# Side-chain swaps in a nanobody against a Chloroflexus WXG100 protein

The target was a WXG100 family type VII secretion target from Chloroflexus.

Target sequence: MSGPHDVYWDWGAANDAIGALRRLAGELDSAANCRARATTELLGSWEGPRQQEWIARYATIQAASIRLRERCLQVANAIAQASDRARAEQDRINRMRAEQERLAQQQH

Starting nanobody, numbered sequentially: EVQLVESGGGLVQAGGSLRLSCAASGFTVDIYFDYWYRQAPGKQRVVVASIDSNGTTAYSNSVKGRFTISRDNAKNTVYLQMNSLKPEDTAVYYCARKVEEDGKWVLHWGQGTQVTVSS

Modelled complex:
């Protein structure tokens, strides 16, 4: 590292990505709830060999939705942690610059 | 080995309430779907309520507003609170859990518990 300089981190893009991922996680949860209600309502009055195929297909879709929602939240949290680290480093750089300016003024 | 054990069935007057329990043991997966089914005399077994591992609940139209499915994760137990019972609710009630085993979704069943609603 060639010395103190500003952290290269796009806080705007990071915040936007976190928000989009958390919003998508909410949409996945809402869609899964709708599917659960519709499927249970449909199957509550009907049985047959095709019912078991439908239930298996439904379980696959719900499991995939649950896993995708979890991944979205994991990525959002990882970005949030990276932003926190970038902010802490920028704060350190800012403090070092303030001390260097103080010392330079004392030479005058 | 996996097990599902129902309890709480019995005879109750119309308008009454019962709480069924289903104790689950031996399951090691983190994604699963729990159901209460019922089978009335001379009829096929049908779903009445569902709850998944994330807590999402759903109900058939015949029981909405009267039955509530819930889960106590600490006890590995699924419940069915049945209120405003009608003679039409008379059935054997089964607890079931669907899990993925070797790339296939497998439905595991409990033994069933009889619910009889007298008019």
């Amino acid at each position: 590292m060639s010395g103190p300089h500003d952290v290269y981190w796009d806080w705007g893009a990071a915040n936007d990505a976190i928000g989009a991922l958390r919003r998508l996680a909410g949409e996945l949860d809402s869609a899964a709830n709708c599917r659960a209600r519709a499927t249970t309502e449909l199957l509550g009055s009907w049985e047959g060999p095709r019912q078991q195929e439908w239930i298996a297909r439904y379980a696959t879709i719900q499991a995939a939705s649950i896993r995708l929602r979890e991944r979205c939240l994991q990525v959002a949290n990882a970005i949030a942690q990276a932003s926190d680290r970038a902010r802490a480093e920028q704060d350190r750089i800012n403090r070092m610059r303030a001390e260097q300016e103080r010392l330079a003024q004392q030479q005058h | 080995e996996v097990q599902l054990v129902e309890s709480g069935g019995g005879l109750v007057q119309a308008g009454g309430s019962l709480r069924l329990s289903c104790a689950a043991s031996g399951f090691t997966v983190d994604i699963y779907f729990d159901y209460w089914y019922r089978q009335a005399p001379g009829k096929q077994r049908v779903v009445v309520a569902s709850i998944d591992s994330n807590g999402t609940t759903a109900y058939s139209n015949s029981v909405k507003g009267r039955f509530t499915i819930s889960r106590d994760n600490a006890k590995n137990t699924v419940y069915l609170q049945m209120n405003s019972l009608k003679p039409e609710d008379t059935a054997v009630y089964y607890c079931a859990r669907k899990v993925e085993e070797d790339g296939k979704w497998v439905l595991h069943w409990g033994q069933g518990t009889q619910v009889t609603v007298s008019s």

All structures and binding effects described here were computed, not measured.

## T to I at position 57

Computed binding went up with this CDR2 swap, and the variant became the parent. T57 had only grazed target R37, and I57 made no lasting target contact, so the contacts did not explain the gain.

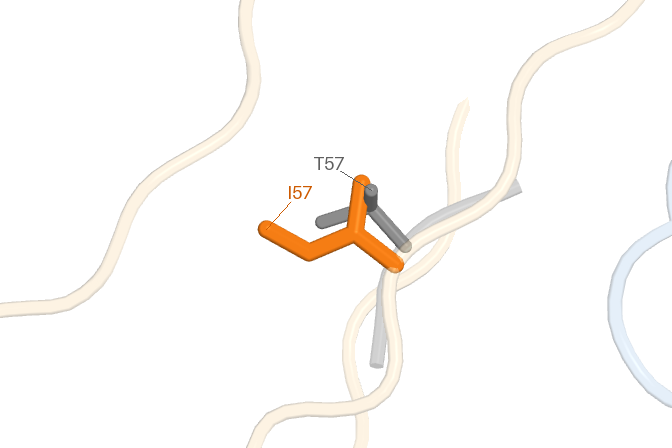
T to I at position 57, with the old side chain gray and the new one orange; target residues, blue in close-ups, were too distant to draw. Each close-up shows one of several predicted models, with close polar atoms joined by dashes; the description keeps to bonds found in a majority of the models.

## T to S at position 56

This swap sent computed binding down, so T56 stayed. Threonine had rested against target N33, whereas serine hydrogen-bonded to it. Binder N54 and N61 gained hydrogen bonds to target D29 and E41, respectively, while binder K64 lost its salt bridge to E41. The new bonds may not have repaid the loss of that bridge and of threonine's methyl group.

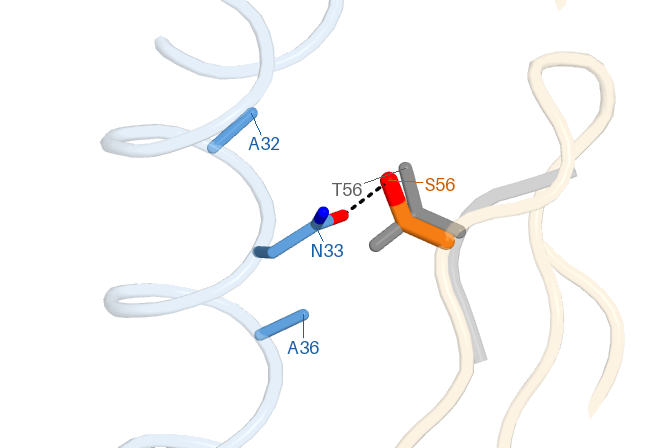
T to S at position 56, beside target A32, N33 and A36.

## W to R at position 105

Computed binding fell sharply, and this CDR3 swap was dropped. W105 had lain across target A59, T60 and A63 and hydrogen-bonded to T60. The variant could not be placed reliably, but a flexible, charged arginine was probably a poor substitute for a broad ring over these small residues.

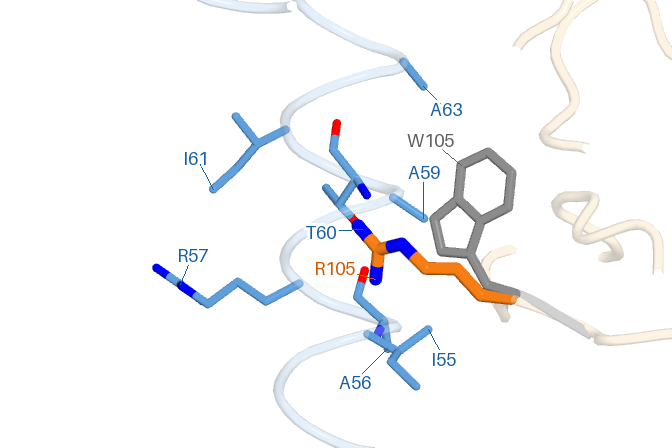
W to R at position 105, overlaid on the parent's pose near target A56, A59, T60 and A63.

## F to I at position 33

Here computed binding went far down, and the parent kept F33. This CDR1 ring had contacted target A59 and Q62. With isoleucine, no trustworthy binding arrangement emerged, suggesting that this particular parent depended on the ring's reach.

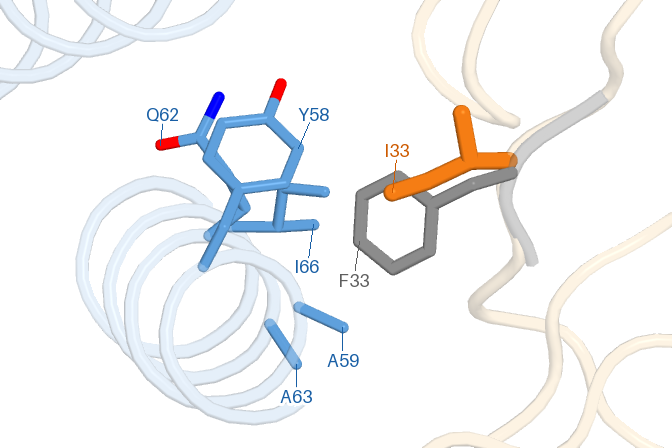
F to I at position 33, overlaid on the parent's pose near target Y58, A59, Q62 and I66.

## N to G at position 54

Computed binding rose, and G54 was carried forward. Asparagine had leaned on target I66 and hydrogen-bonded to target R69, while glycine only brushed I66. Binder D52 now settled against I66, and binder Q44 lost contact with target E47. Removing the side chain may have let CDR2 sit more comfortably, outweighing the lost hydrogen bond.

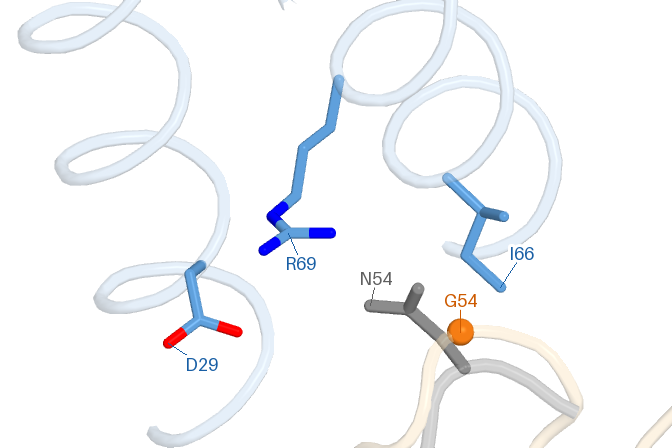
N to G at position 54, with target D29, I66 and R69.

## A to Y at position 58

The swap drove computed binding steeply down and was discarded. Alanine's methyl group had nestled against target A36 and T40. The variant had no dependable placement, plausibly because tyrosine could not fit where CDR2 approached the helix so closely.

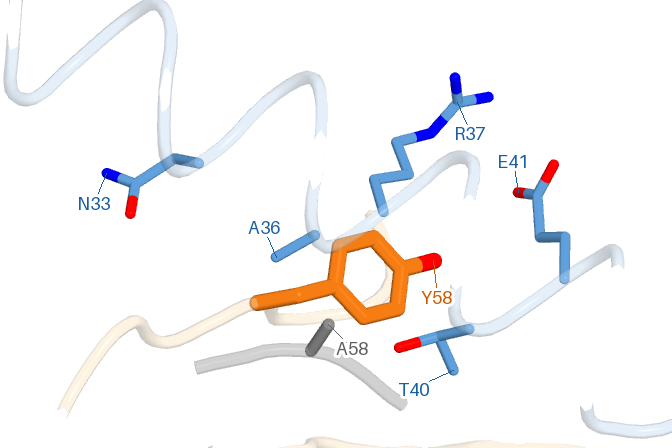
A to Y at position 58, facing target A36, R37 and T40.

## G to S at position 54

Computed binding held about level, so glycine remained. Serine made fuller contact with target I66, but binder D52 lost its own contact there. One small contact appeared to replace another.

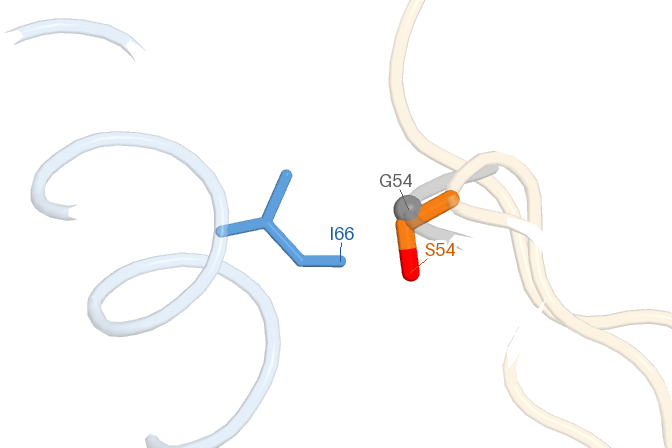
G to S at position 54, next to target I66.

## K to L at position 98

With this CDR3 swap, computed binding went up, giving a new parent. Lysine had only skimmed target I55 and A59, whereas leucine packed against I55. Pairing two hydrophobic side chains, with no charge to bury, was the likely benefit. The gain came even though binder D52 lost contact with target I66.

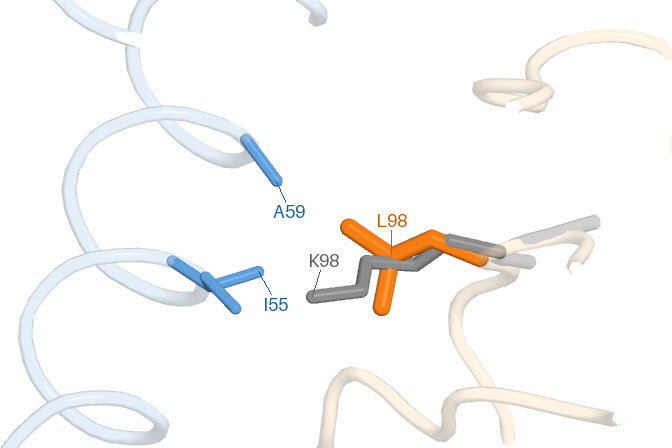
K to L at position 98, with target I55 and A59.

## I to Y at position 31

Computed binding went down, leaving I31 in place in CDR1. Isoleucine had covered target A63, I66 and R67. Tyrosine kept the latter two and reached target E70, adding a hydrogen bond, but gave up A63. The salt bridge from binder D30 to target R67 also disappeared. A compact hydrophobic fit seemed more useful here than extra polar reach.

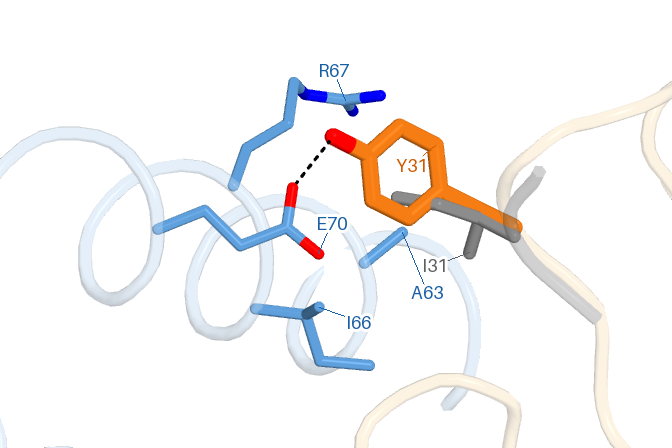
I to Y at position 31, among target A63, I66, R67 and E70.

## L to F at position 107

This variant left computed binding essentially unchanged and was not kept. Leucine had no consistent target contact, while phenylalanine reached target I55. Binder L98 already covered that residue, so a second hydrophobic partner may have had little to add.

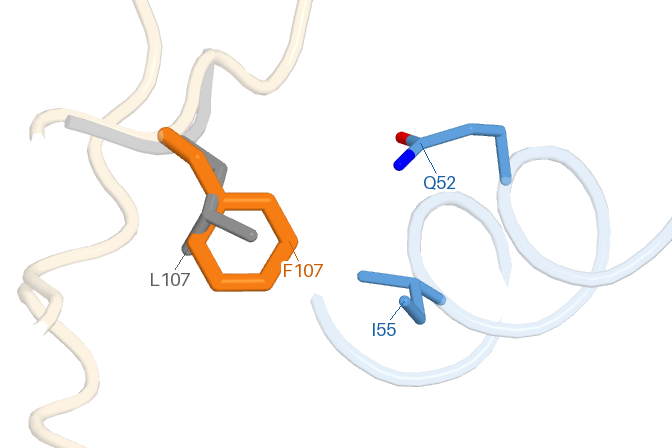
L to F at position 107, near target Q52 and I55.

## G to P at position 54

Computed binding hardly moved, and the parent retained glycine. Proline sat more fully against target I66. Binder T56 gained a hydrogen bond to target N33, while binder A58 lost contact with target A36. Tolerance of rigid proline suggested that glycine's advantage over asparagine owed more to size than to flexibility.

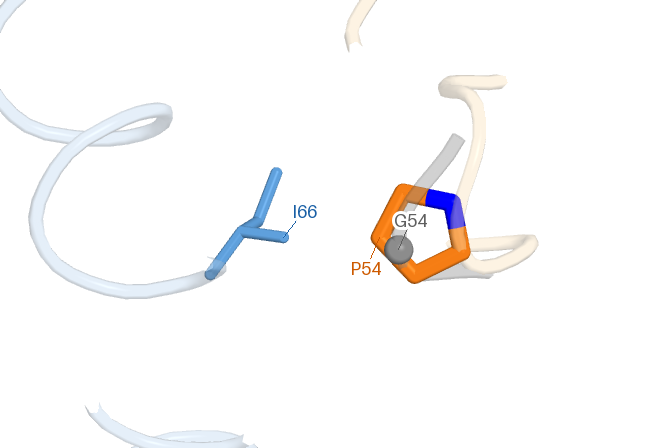
G to P at position 54, beside target I66.

## W to V at position 105

A large drop in computed binding followed, so W105 stayed. In this parent, tryptophan spanned target A56, A59, T60 and A63. Valine reached only A56 and A59 and could not supply the hydrogen bond to T60.

Elsewhere, binder Y35 and L98 picked up target I55 and A59, respectively, and binder E100 replaced D30 as the salt-bridge partner of target R67, without making up the loss. Together with the arginine result, this pointed to a need for tryptophan's wide surface, perhaps along with its hydrogen bond.

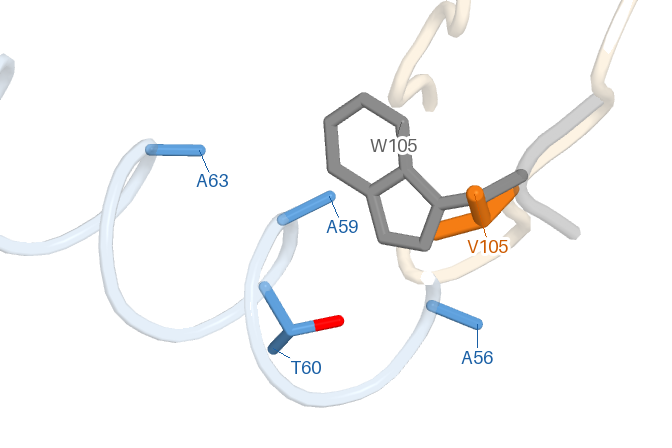
W to V at position 105, over target A56, A59, T60 and A63.

## L to P at position 98

Computed binding plunged, and leucine was retained. Both residues contacted target I55, and the only contact lost was the salt bridge from binder D30 to target R67, which hardly explained so large a fall. Proline restricts the backbone and lacks an amide hydrogen, so it may have strained the base of CDR3.

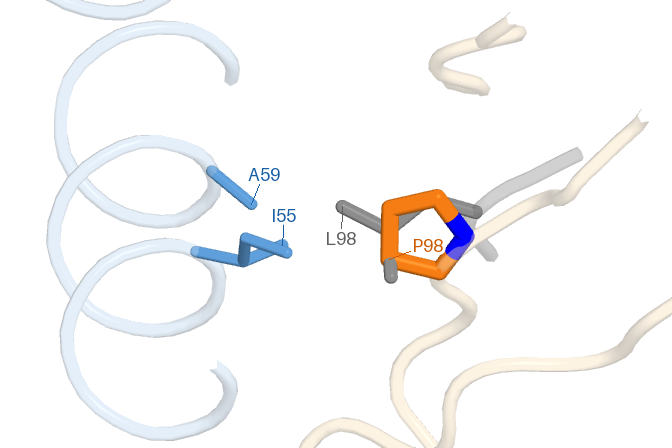
L to P at position 98, with target I55 and A59.

## G to W at position 54

Tryptophan brought computed binding down and was not adopted. It contacted target I66, R69 and E70, where glycine had merely grazed I66. Glycine, serine and proline had performed alike, while the larger asparagine and tryptophan did worse, so bulk here seemed to cost more than its contacts returned.

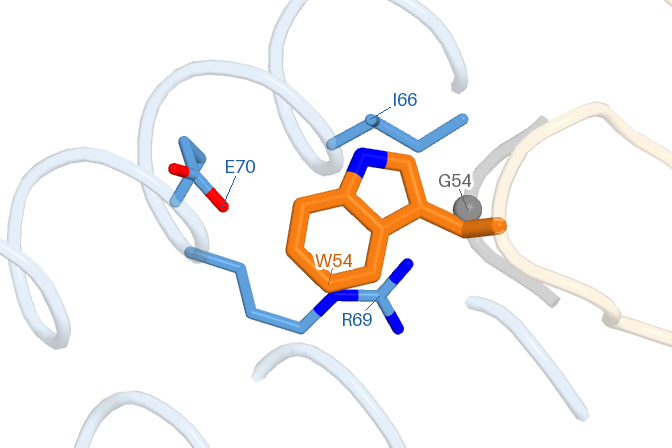
G to W at position 54, alongside target I66, R69 and E70.

## T to I at position 56

Computed binding stayed roughly the same, and T56 was kept. Isoleucine preserved the packing against target N33 and added target A32. Unlike serine, both threonine and isoleucine branch near the backbone, so shape may have mattered more than the hydroxyl group. Binder D30 again lost its salt bridge to target R67, suggesting that this loss alone had not caused the earlier declines.

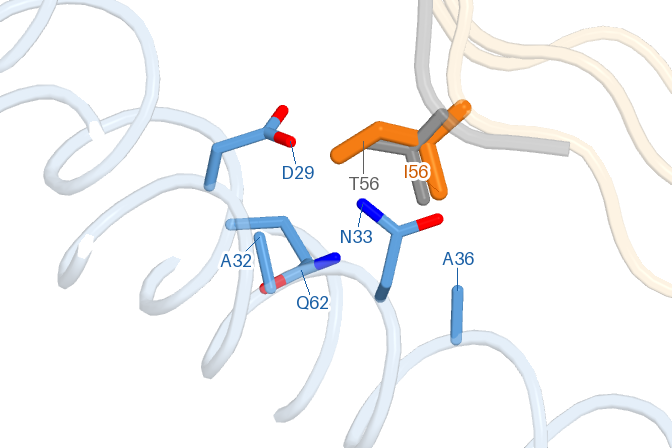
T to I at position 56, near target A32, N33 and A36.

## F to I at position 33, on the updated parent

This time computed binding was about unchanged, and F33 remained. Phenylalanine contacted target Y58, A59, Q62 and I66, while isoleucine kept only the first two. Binder D52 appeared to fill in, hydrogen-bonding to Q62 and resting on I66, and binder L98 gained contact with A59.

Since the earlier steep fall with this swap, the parent had acquired G54 and L98. These probably made the ring less essential, though no variant separated their contributions.

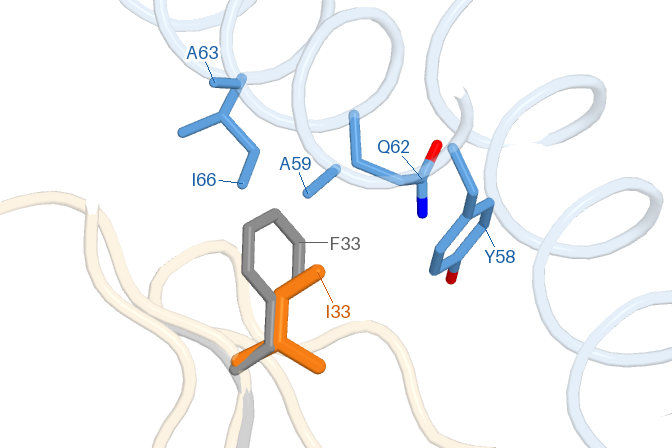
F to I at position 33, with target Y58, A59, Q62, A63 and I66.

## What this target wants from a binder

The best design combined T to I at position 57, N to G at position 54 and K to L at position 98. Its computed binding was far above that of the starting nanobody, and its interface was predicted with moderate confidence.

Final sequence: EVQLVESGGGLVQAGGSLRLSCAASGFTVDIYFDYWYRQAPGKQRVVVASIDSGGTIAYSNSVKGRFTISRDNAKNTVYLQMNSLKPEDTAVYYCARLVEEDGKWVLHWGQGTQVTVSS

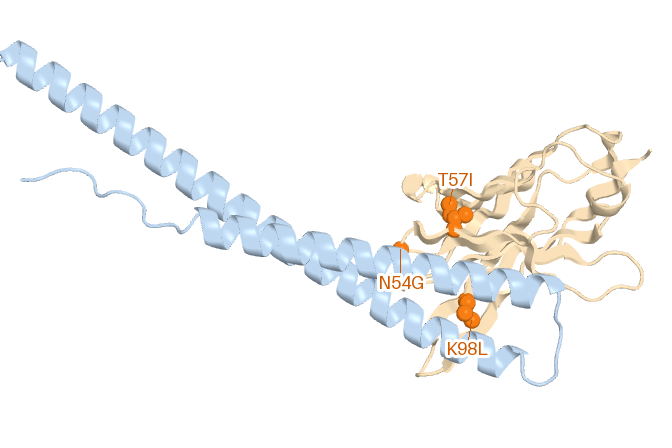
The final complex, with the target pale blue, the binder pale orange and side chains that differ from the start as orange spheres.

The predictions favored hydrophobic coverage of the target helix from I55 to R67. On the binder, that meant leucine at 98 against target I55, tryptophan at 105 over the alanines around target T60, and isoleucine at 31 against target A63, I66 and R67. Phenylalanine was the safer choice at 33, since isoleucine matched it only in the later parent.

In CDR2, the predictions favored small residues at 54 and 58, a branched one at 56, and isoleucine over threonine at 57. Binder S50 hydrogen-bonded to target T40, and framework residues Q44, V46, V47 and N61 met the target between E41 and E47, but none of these was varied.

The swaps to avoid, by computed binding, were arginine or valine at 105, proline at 98, bulky rings at 31, 54 or 58, and serine at 56. Extra contacts or hydrogen bonds alone were a poor guide to predicted improvement.